# Reshaping a minibinder against a tunicamycin resistance protein

The target is an ATP-binding tunicamycin resistance protein from Ktedonobacterales, and the sequence used here may represent just one domain of it.

Target sequence: MIILINGSFAVGKTTTAELLVQRLYHSMLYDPEVVGAGLAHIARSIEKFEDFQDLTAWRPLVVETARVLKQVYGRTLVMPMTIWHRPYFEEITAGLRQVDPQLYHFCLTAREETLYARLEQRQHEHTVESLAWIRERFQRCLAAFESPAFATHIPTDEKSPAEIVEEILCQIR

Starting minibinder, 69 residues: MSERRRRFRRLHRELRRLLRGNDLALQYLDDYYDEFYGEDIEDEDAYDEENYRYLLNFGFQLVDTFVLR

Backbone model:
Amino acid sequence: MIILINGSFAVGKTTTAELLVQRLYHSMLYDPEVVGAGLAHIARSIEKFEDFQDLTAWRPLVVETARVLKQVYGRTLVMPMTIWHRPYFEEITAGLRQVDPQLYHFCLTAREETLYARLEQRQHEHTVESLAWIRERFQRCLAAFESPAFATHIPTDEKSPAEIVEEILCQIR
Amino acid sequence: MSERRRRFRRLHRELRRLLRGNDLALQYLDDYYDEFYGEDIEDEDAYDEENYRYLLNFGFQLVDTFVLR
Repeated sequence: MIILINGSFAVGKTTTAELLVQRLYHSMLYDPEVVGAGLAHIARSIEKFEDFQDLTAWRPLVVETARVLKQVYGRTLVMPMTIWHRPYFEEITAGLRQVDPQLYHFCLTAREETLYARLEQRQHEHTVESLAWIRERFQRCLAAFESPAFATHIPTDEKSPAEIVEEILCQIR
Repeated sequence: MSERRRRFRRLHRELRRLLRGNDLALQYLDDYYDEFYGEDIEDEDAYDEENYRYLLNFGFQLVDTFVLR
């Protein structure tokens, strides 16, 4: 089984993924954005980018890493990531479905004001540039995630991480 | 130091503060910054708006990946 936990940053996707791993027998966390950071470091003098996901090798590497992890460990993969660009989402999900046909996708959603409140809880200092970068990404994510292509949506605004995990478990059984 | 260089240096300092305590992310940021925008860089054209956007996006993606999650 592969379980994608999508959503904007600060929505709680990594917390949800970590709790889900604690509840699922024979599972592991696989964060493809950590792969992106490593790839960005490797390719820094070869390919400029505005987003890790734009790196030519990132999308194939996400899929091949999942394949190797499945072959070596044989565990359910729980994958927190932010994929808002539909062509990249379709490329990755198509590749992951070939690795394991039991592929689930959940998109955690929240109102913009909820996301800002959660950011203040985690980080005490923001600059004009930091806030502008955050707002731009929130707007992209909110607009893109309205599409049914990113189903199944789970609203998080009035739910604990434990309640979100229970909702996911009920759907994957 | 030029205003352009000072702007890049301020952004680097802010990103380092946000990544405080995350040694791997700091290593990635500092390696990137020192290679392209460090004090040894003599080409003032390196400090243009396009390159500022690349540094900003790289740095805040590290913050997103390792801190904000």

The site combines helices and loops. On one side, the target's helical stretch from E33 to S45 leads into a loop bearing K48, F49, E50, D51 and F52. On the other, a loop containing T127 runs into the helix carrying E129, S130 and W133. The binder's second helix lies along the target's H41 and R44, its third helix spans both sides, and its first approaches T127.

All structures and binding outcomes here are computed, and none has been checked by experiment. Each round mutates the running best, initially the starting design, and is compared with it. Mutations always refer to the binder.

## Round 1: Q61R/F66V

With Q61R/F66V in place, predicted binding is weaker than for the running best. In the third helix, Q61 hydrogen-bonds to the target's D51 and the backbone of F52, and rests against W133. Arginine trades these hydrogen bonds and the W133 contact for salt bridges to the target's E33 and D51, while approaching the positively charged R137. Valine at 66 loses the phenylalanine's contact with the target's A37. Either mutation could be responsible, and both are dropped.

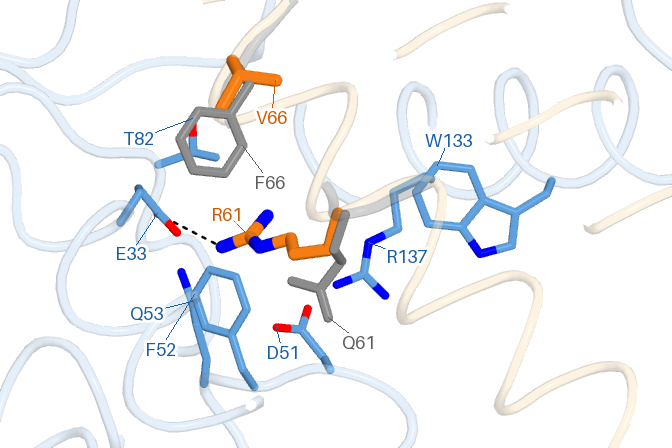
Q61R/F66V near the target's E33, D51, F52 and R137, with old side chains in gray, new ones in orange and target residues in blue. In every panel, a dashed line is a polar contact in that particular model; a bond that most other predictions lack is treated as absent in the text.

## Round 2: L56W/F60M/F66E

With L56W/F60M/F66E, the modelled association seems to deteriorate. Beforehand, L56 and F60 flank the target's W133, and F66 covers its A37. The variant cannot be placed reliably on the target, so its contacts offer no explanation and no single mutation can be blamed. The set is discarded.

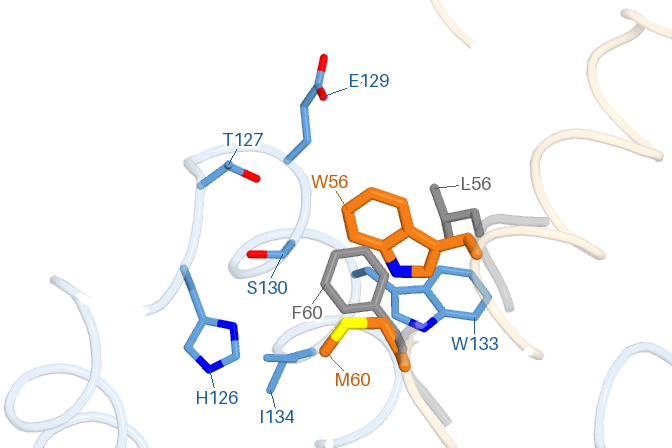
L56W and F60M beside the target's E129, S130, W133 and I134.

## Round 3: Y32H

The Y32H variant shows reduced predicted binding. In the second helix, Y32 lies against the target's R44, whereas histidine only grazes it. An aromatic face is a good partner for arginine's flat, charged end, and the smaller ring probably covers it less well. Tyrosine stays.

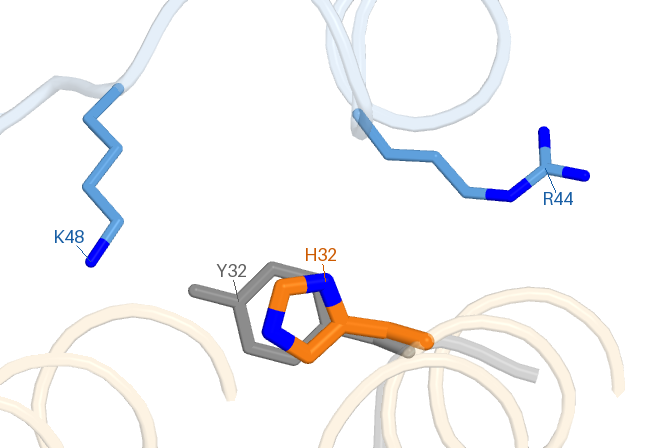
Y32H with the target's R44 and K48.

## Round 4: D64E

For D64E, predicted affinity is higher than for the running best. Late in the third helix, D64 touches the target's F9 and sits near the like-charged E33. Glutamate keeps both neighbours, but also reaches the target's W133 and forms a salt bridge with R137. One extra methylene apparently brings the same charge within range of a partner. D64E joins the running best.

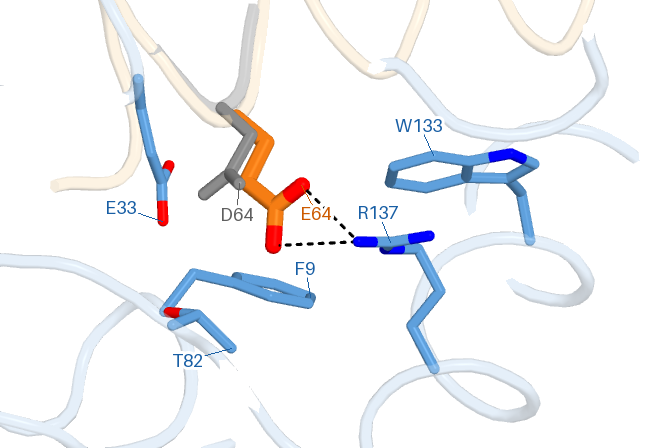
D64E among the target's F9, E33, W133 and R137.

## Round 5: L18N

With L18N, computed binding goes down. This first-helix position is peripheral: leucine brushes the target's E125, and asparagine brushes Q123 and H126. Farther away, the binder's R53 and N57 lose contact with the target's E50. Asparagine's poorer fit to a helix may shift the binder, though the local contacts explain little. Leucine is retained.

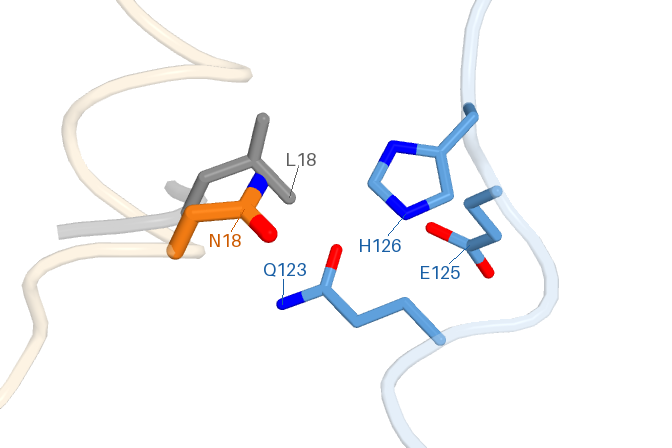
L18N near the target's Q123, E125 and H126.

## Round 6: N57K

With N57K in place, predicted binding is much weaker than for the running best. Midway along the third helix, N57 touches the target's E50 and hydrogen-bonds to W133. Lysine gives up that hydrogen bond for a salt bridge with E50, while the binder's R53 loses its own bridge to E50 and Q61 loses a hydrogen bond to that residue's backbone. The new ion pair appears to cost more than it supplies, and it is not kept.

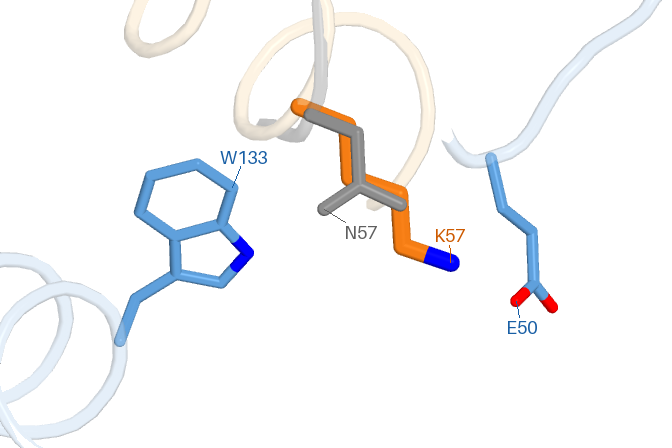
N57K between the target's E50 and W133.

## Round 7: N57W

With N57W, the modelled association seems to deteriorate sharply. Tryptophan touches the target's E50 and W133, but lacks asparagine's hydrogen bond to the latter. The binder's Q61 also loses W133 and the E50 backbone. Since both larger replacements disturb their neighbours, this position probably suits a compact hydrogen-bonding group. Asparagine remains.

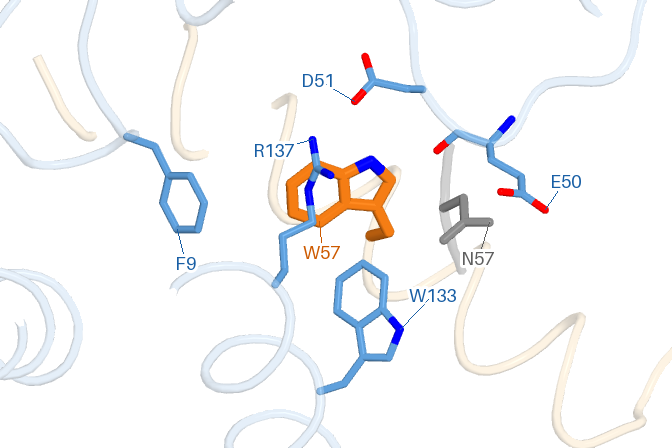
N57W with the target's E50, D51 and W133.

## Round 8: Y32D

The Y32D variant shows greatly reduced predicted binding. An acid might seem a natural partner for the target's R44, but the short aspartate hardly reaches it and forms no salt bridge. As with histidine, the likely cost is the loss of tyrosine's broad contact. The mutation is set aside.

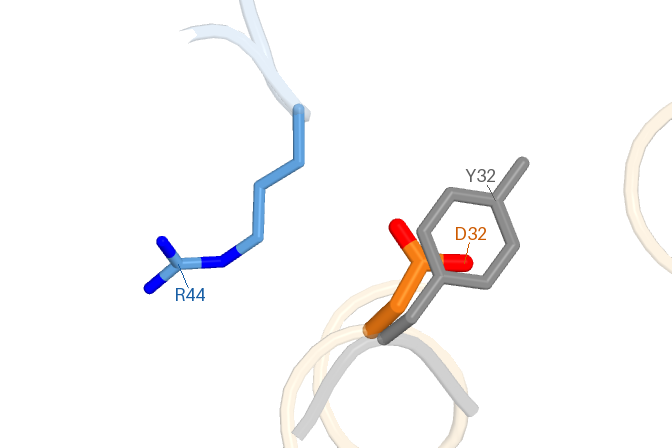
Y32D opposite the target's R44.

## Round 9: E14L/L18V/F36E

For E14L/L18V/F36E, predicted affinity is far lower than for the running best. In the first helix, leucine at 14 still touches the target's T127 but cannot hydrogen-bond to it, and valine at 18 remains marginal. In the second, F36 loses its contact with the target's R44 and S45, and the replacement glutamate pairs with K48. Uncovering R44 is a plausible cost, although the mutations are not separated. None is carried forward.

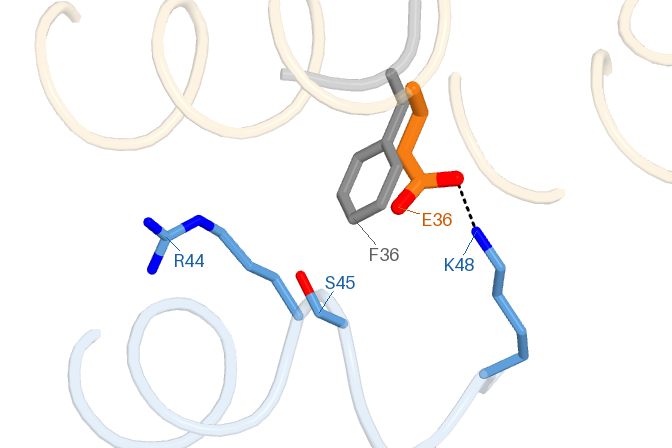
F36E near the target's R44, S45 and K48.

## Round 10: Y32W/F36D/T65L

With Y32W/F36D/T65L, computed binding goes down steeply. Tryptophan at 32 maintains contact with the target's R44 and adds F49, but aspartate at 36 finds no lasting partner. Leucine at 65 touches the target's E33 without threonine's contact to V34. An acid at 36 again accompanies a large loss, which is suggestive but leaves its share unknown. The running best is unchanged.

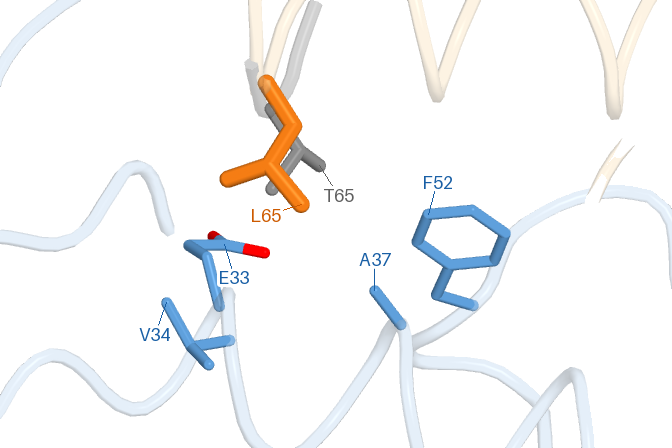
T65L with the target's E33, V34 and A37.

## Round 11: D31T/F58V

With D31T/F58V in place, predicted binding is much weaker than for the running best. D31 ordinarily leans on the target's H41, and F58 meets A40 and F49. Valine would fill much less of that hydrophobic patch, but the variant's placement is too uncertain to confirm this explanation. Both mutations are dropped.

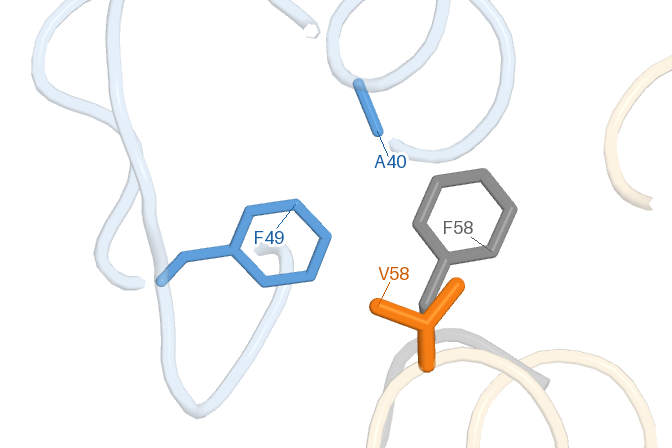
F58V beside the target's A40 and F49.

## Round 12: L56D/F58L/F60A

With L56D/F58L/F60A, the modelled association seems to deteriorate greatly. Aspartate at 56 scarcely meets the target's W133, against which leucine rested. Leucine at 58 loses the target's A40 and only skims F49 and F52, while alanine at 60 keeps W133 but loses S130. The binder's N57 also loses its hydrogen bond to W133. Together the mutations probably strip too much nonpolar surface from the third helix, and they are discarded.

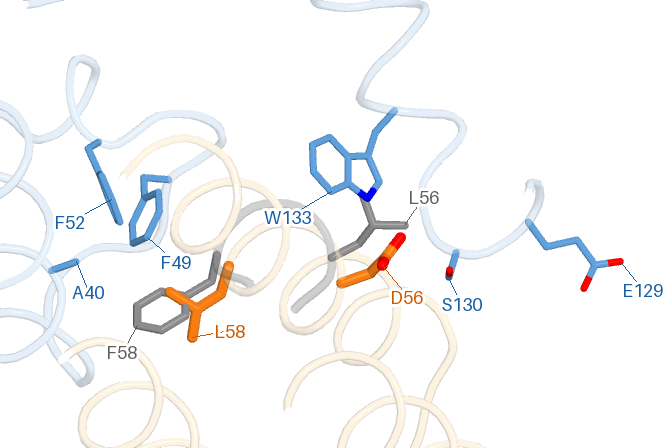
F58L and L56D with the target's A40, F49, F52, S130 and W133.

## Round 13: Y54F

The Y54F variant shows essentially unchanged predicted binding. Phenylalanine preserves tyrosine's contacts with the target's K48 and F49 and also touches E50. The ring therefore seems to matter more than the hydroxyl. With no clear gain, Y54 stays.

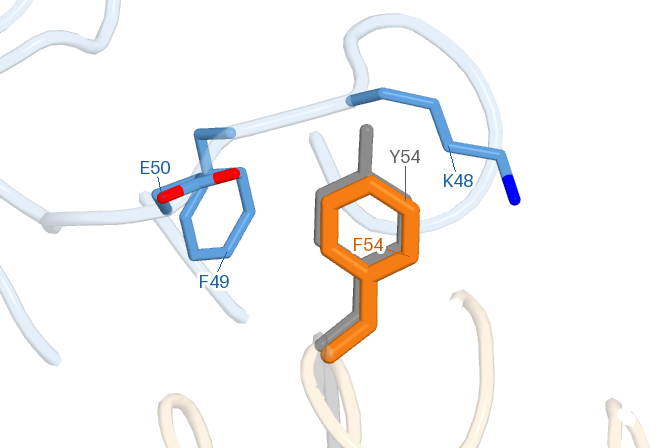
Y54F along the target's K48, F49 and E50.

## Round 14: R13E/F58Y

For R13E/F58Y, predicted affinity is higher than for the running best. Neither residue at position 13, in the first helix, engages the target consistently. Tyrosine at 58 keeps the target's A40 and F49 and adds F52, consistent with this patch suiting a full aromatic ring. That is the more visible explanation, but the charge reversal at 13 could contribute indirectly. Both mutations enter the running best.

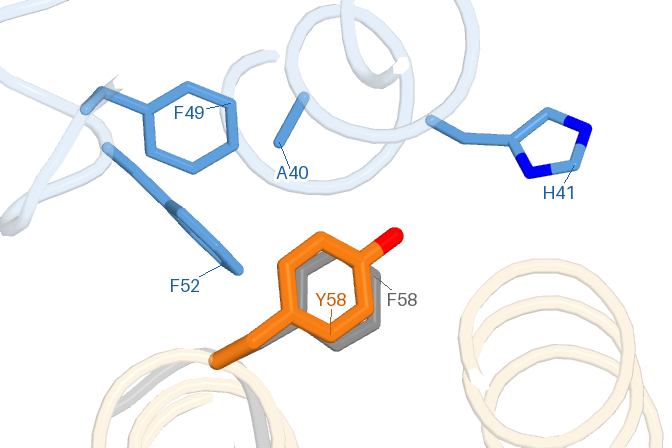
F58Y among the target's A40, H41, F49 and F52.

## Round 15: F66L

With F66L, computed binding goes down. Near the end of the third helix, leucine retains the target's A37 and adds V34, so local contacts do not explain the decline. Elsewhere, the binder's N57 exchanges its hydrogen bond to W133 for bonds to the target's loop backbone, and R53 loses its salt bridge with E50. The phenyl ring may help set the helix's position, and it is retained.

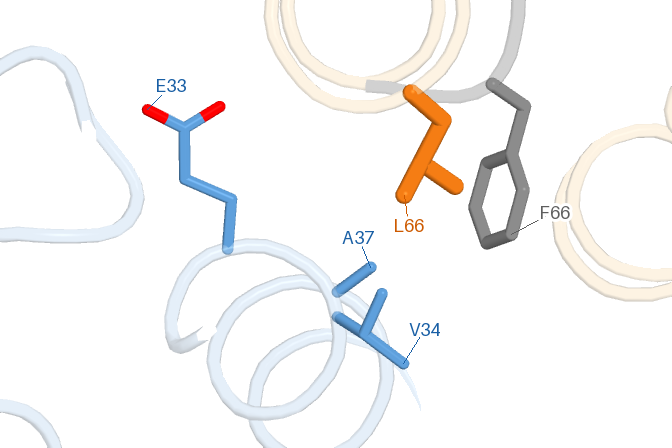
F66L near the target's E33, V34 and A37.

## Round 16: F60M

With F60M in place, predicted binding is stronger than for the running best. Methionine keeps phenylalanine's contacts with the target's S130 and W133 and extends to I134. The binder's L18 also settles against the target's E125 and H126, although R53 loses its bridge to E50. A flexible, unbranched chain probably follows this surface better than a rigid ring. F60M is adopted, showing that a mutation from an unfavorable combination, as in round 2, can help when tried alone in a later design.

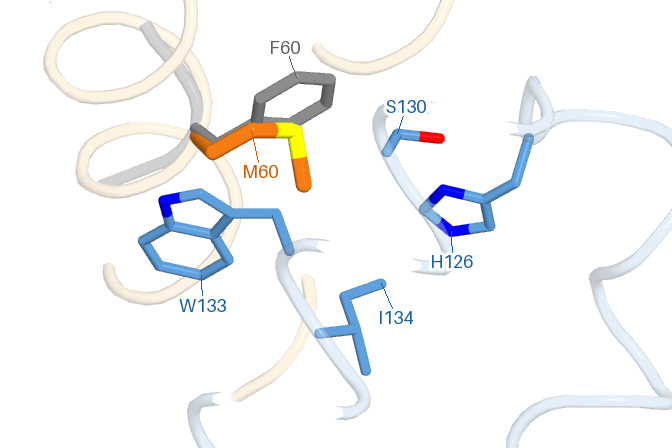
F60M with the target's S130, W133 and I134.

## Round 17: Y28N/M60L

With Y28N/M60L, the modelled association seems to deteriorate. In the second helix, Y28 spreads over the target's A37, G38 and H41. Asparagine keeps H41 and hydrogen-bonds to the A37 backbone, but covers less surface. Leucine at 60 retains the target's S130 and W133 while falling short of I134. Either loss could matter, and neither mutation is kept.

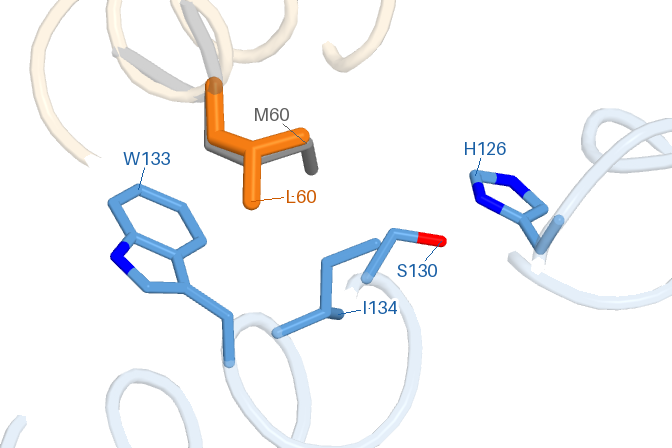
M60L beside the target's S130, W133 and I134.

## Round 18: E14N/Q27R/L55F

The E14N/Q27R/L55F variant shows improved predicted binding. Asparagine at 14 still touches the target's T127 but removes a negative charge near E129. Positions 27 and 55 make no persistent target contact before or after. The binder's R53 regains its salt bridge with the target's E50, and L56 returns to W133. Relief of repulsion is a reasonable inference, though indirect effects of the other mutations cannot be excluded. All are carried forward.

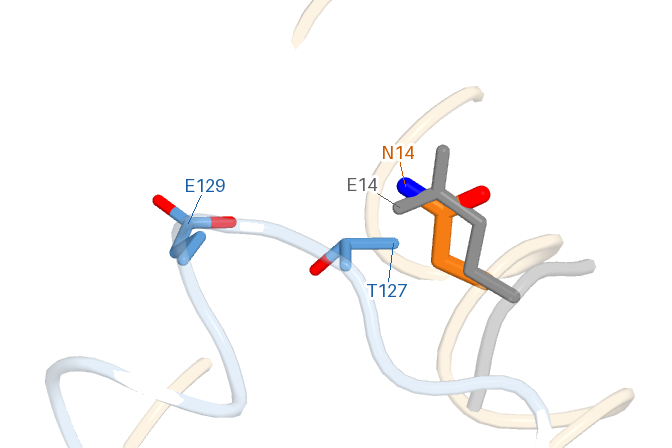
E14N near the target's T127 and E129.

## The final design

The best design overall carries R13E/E14N/Q27R/L55F/F58Y/F60M/D64E. It is predicted to bind far better than the starting design, and its interface is modelled with confidence.

Final sequence: MSERRRRFRRLHENLRRLLRGNDLALRYLDDYYDEFYGEDIEDEDAYDEENYRYFLNYGMQLVETFVLR

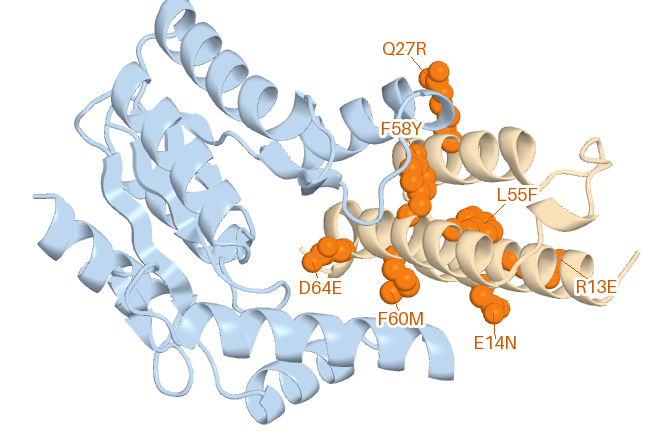
The final complex, with the target in pale blue, the binder in pale orange and side chains that differ from the start as orange spheres.

## What this target wants from a binder

The predictions favor a third helix that engages both the target's F49–F52 loop and its W133 helix. Toward the loop, they favor aromatic rings at binder positions 54 and 58. Around W133, they favor nonpolar L56, flexible M60, compact hydrogen-bonding N57 and a glutamate at 64 long enough to reach the target's R137. Q61 links the two sides through its contact with W133 and hydrogen bonds to the loop backbone.

Along the target's A37–S45 stretch, the favored binder residues are aromatic: Y28 and F66 over A37, and Y32 and F36 against R44. At the edge, L18 is preferred to asparagine, and a neutral residue at 14 may suit the nearby target E129. The evidence is clearest for binder positions 18, 32, 54, 57, 60, 64 and 66, each mutated alone.

The predictions argue against enlarging N57, shrinking the aromatic side chains, or trading established packing and hydrogen bonds for an apparently complementary charge. The salt bridge that accompanies a predicted gain at position 64 comes with that residue's existing contact intact.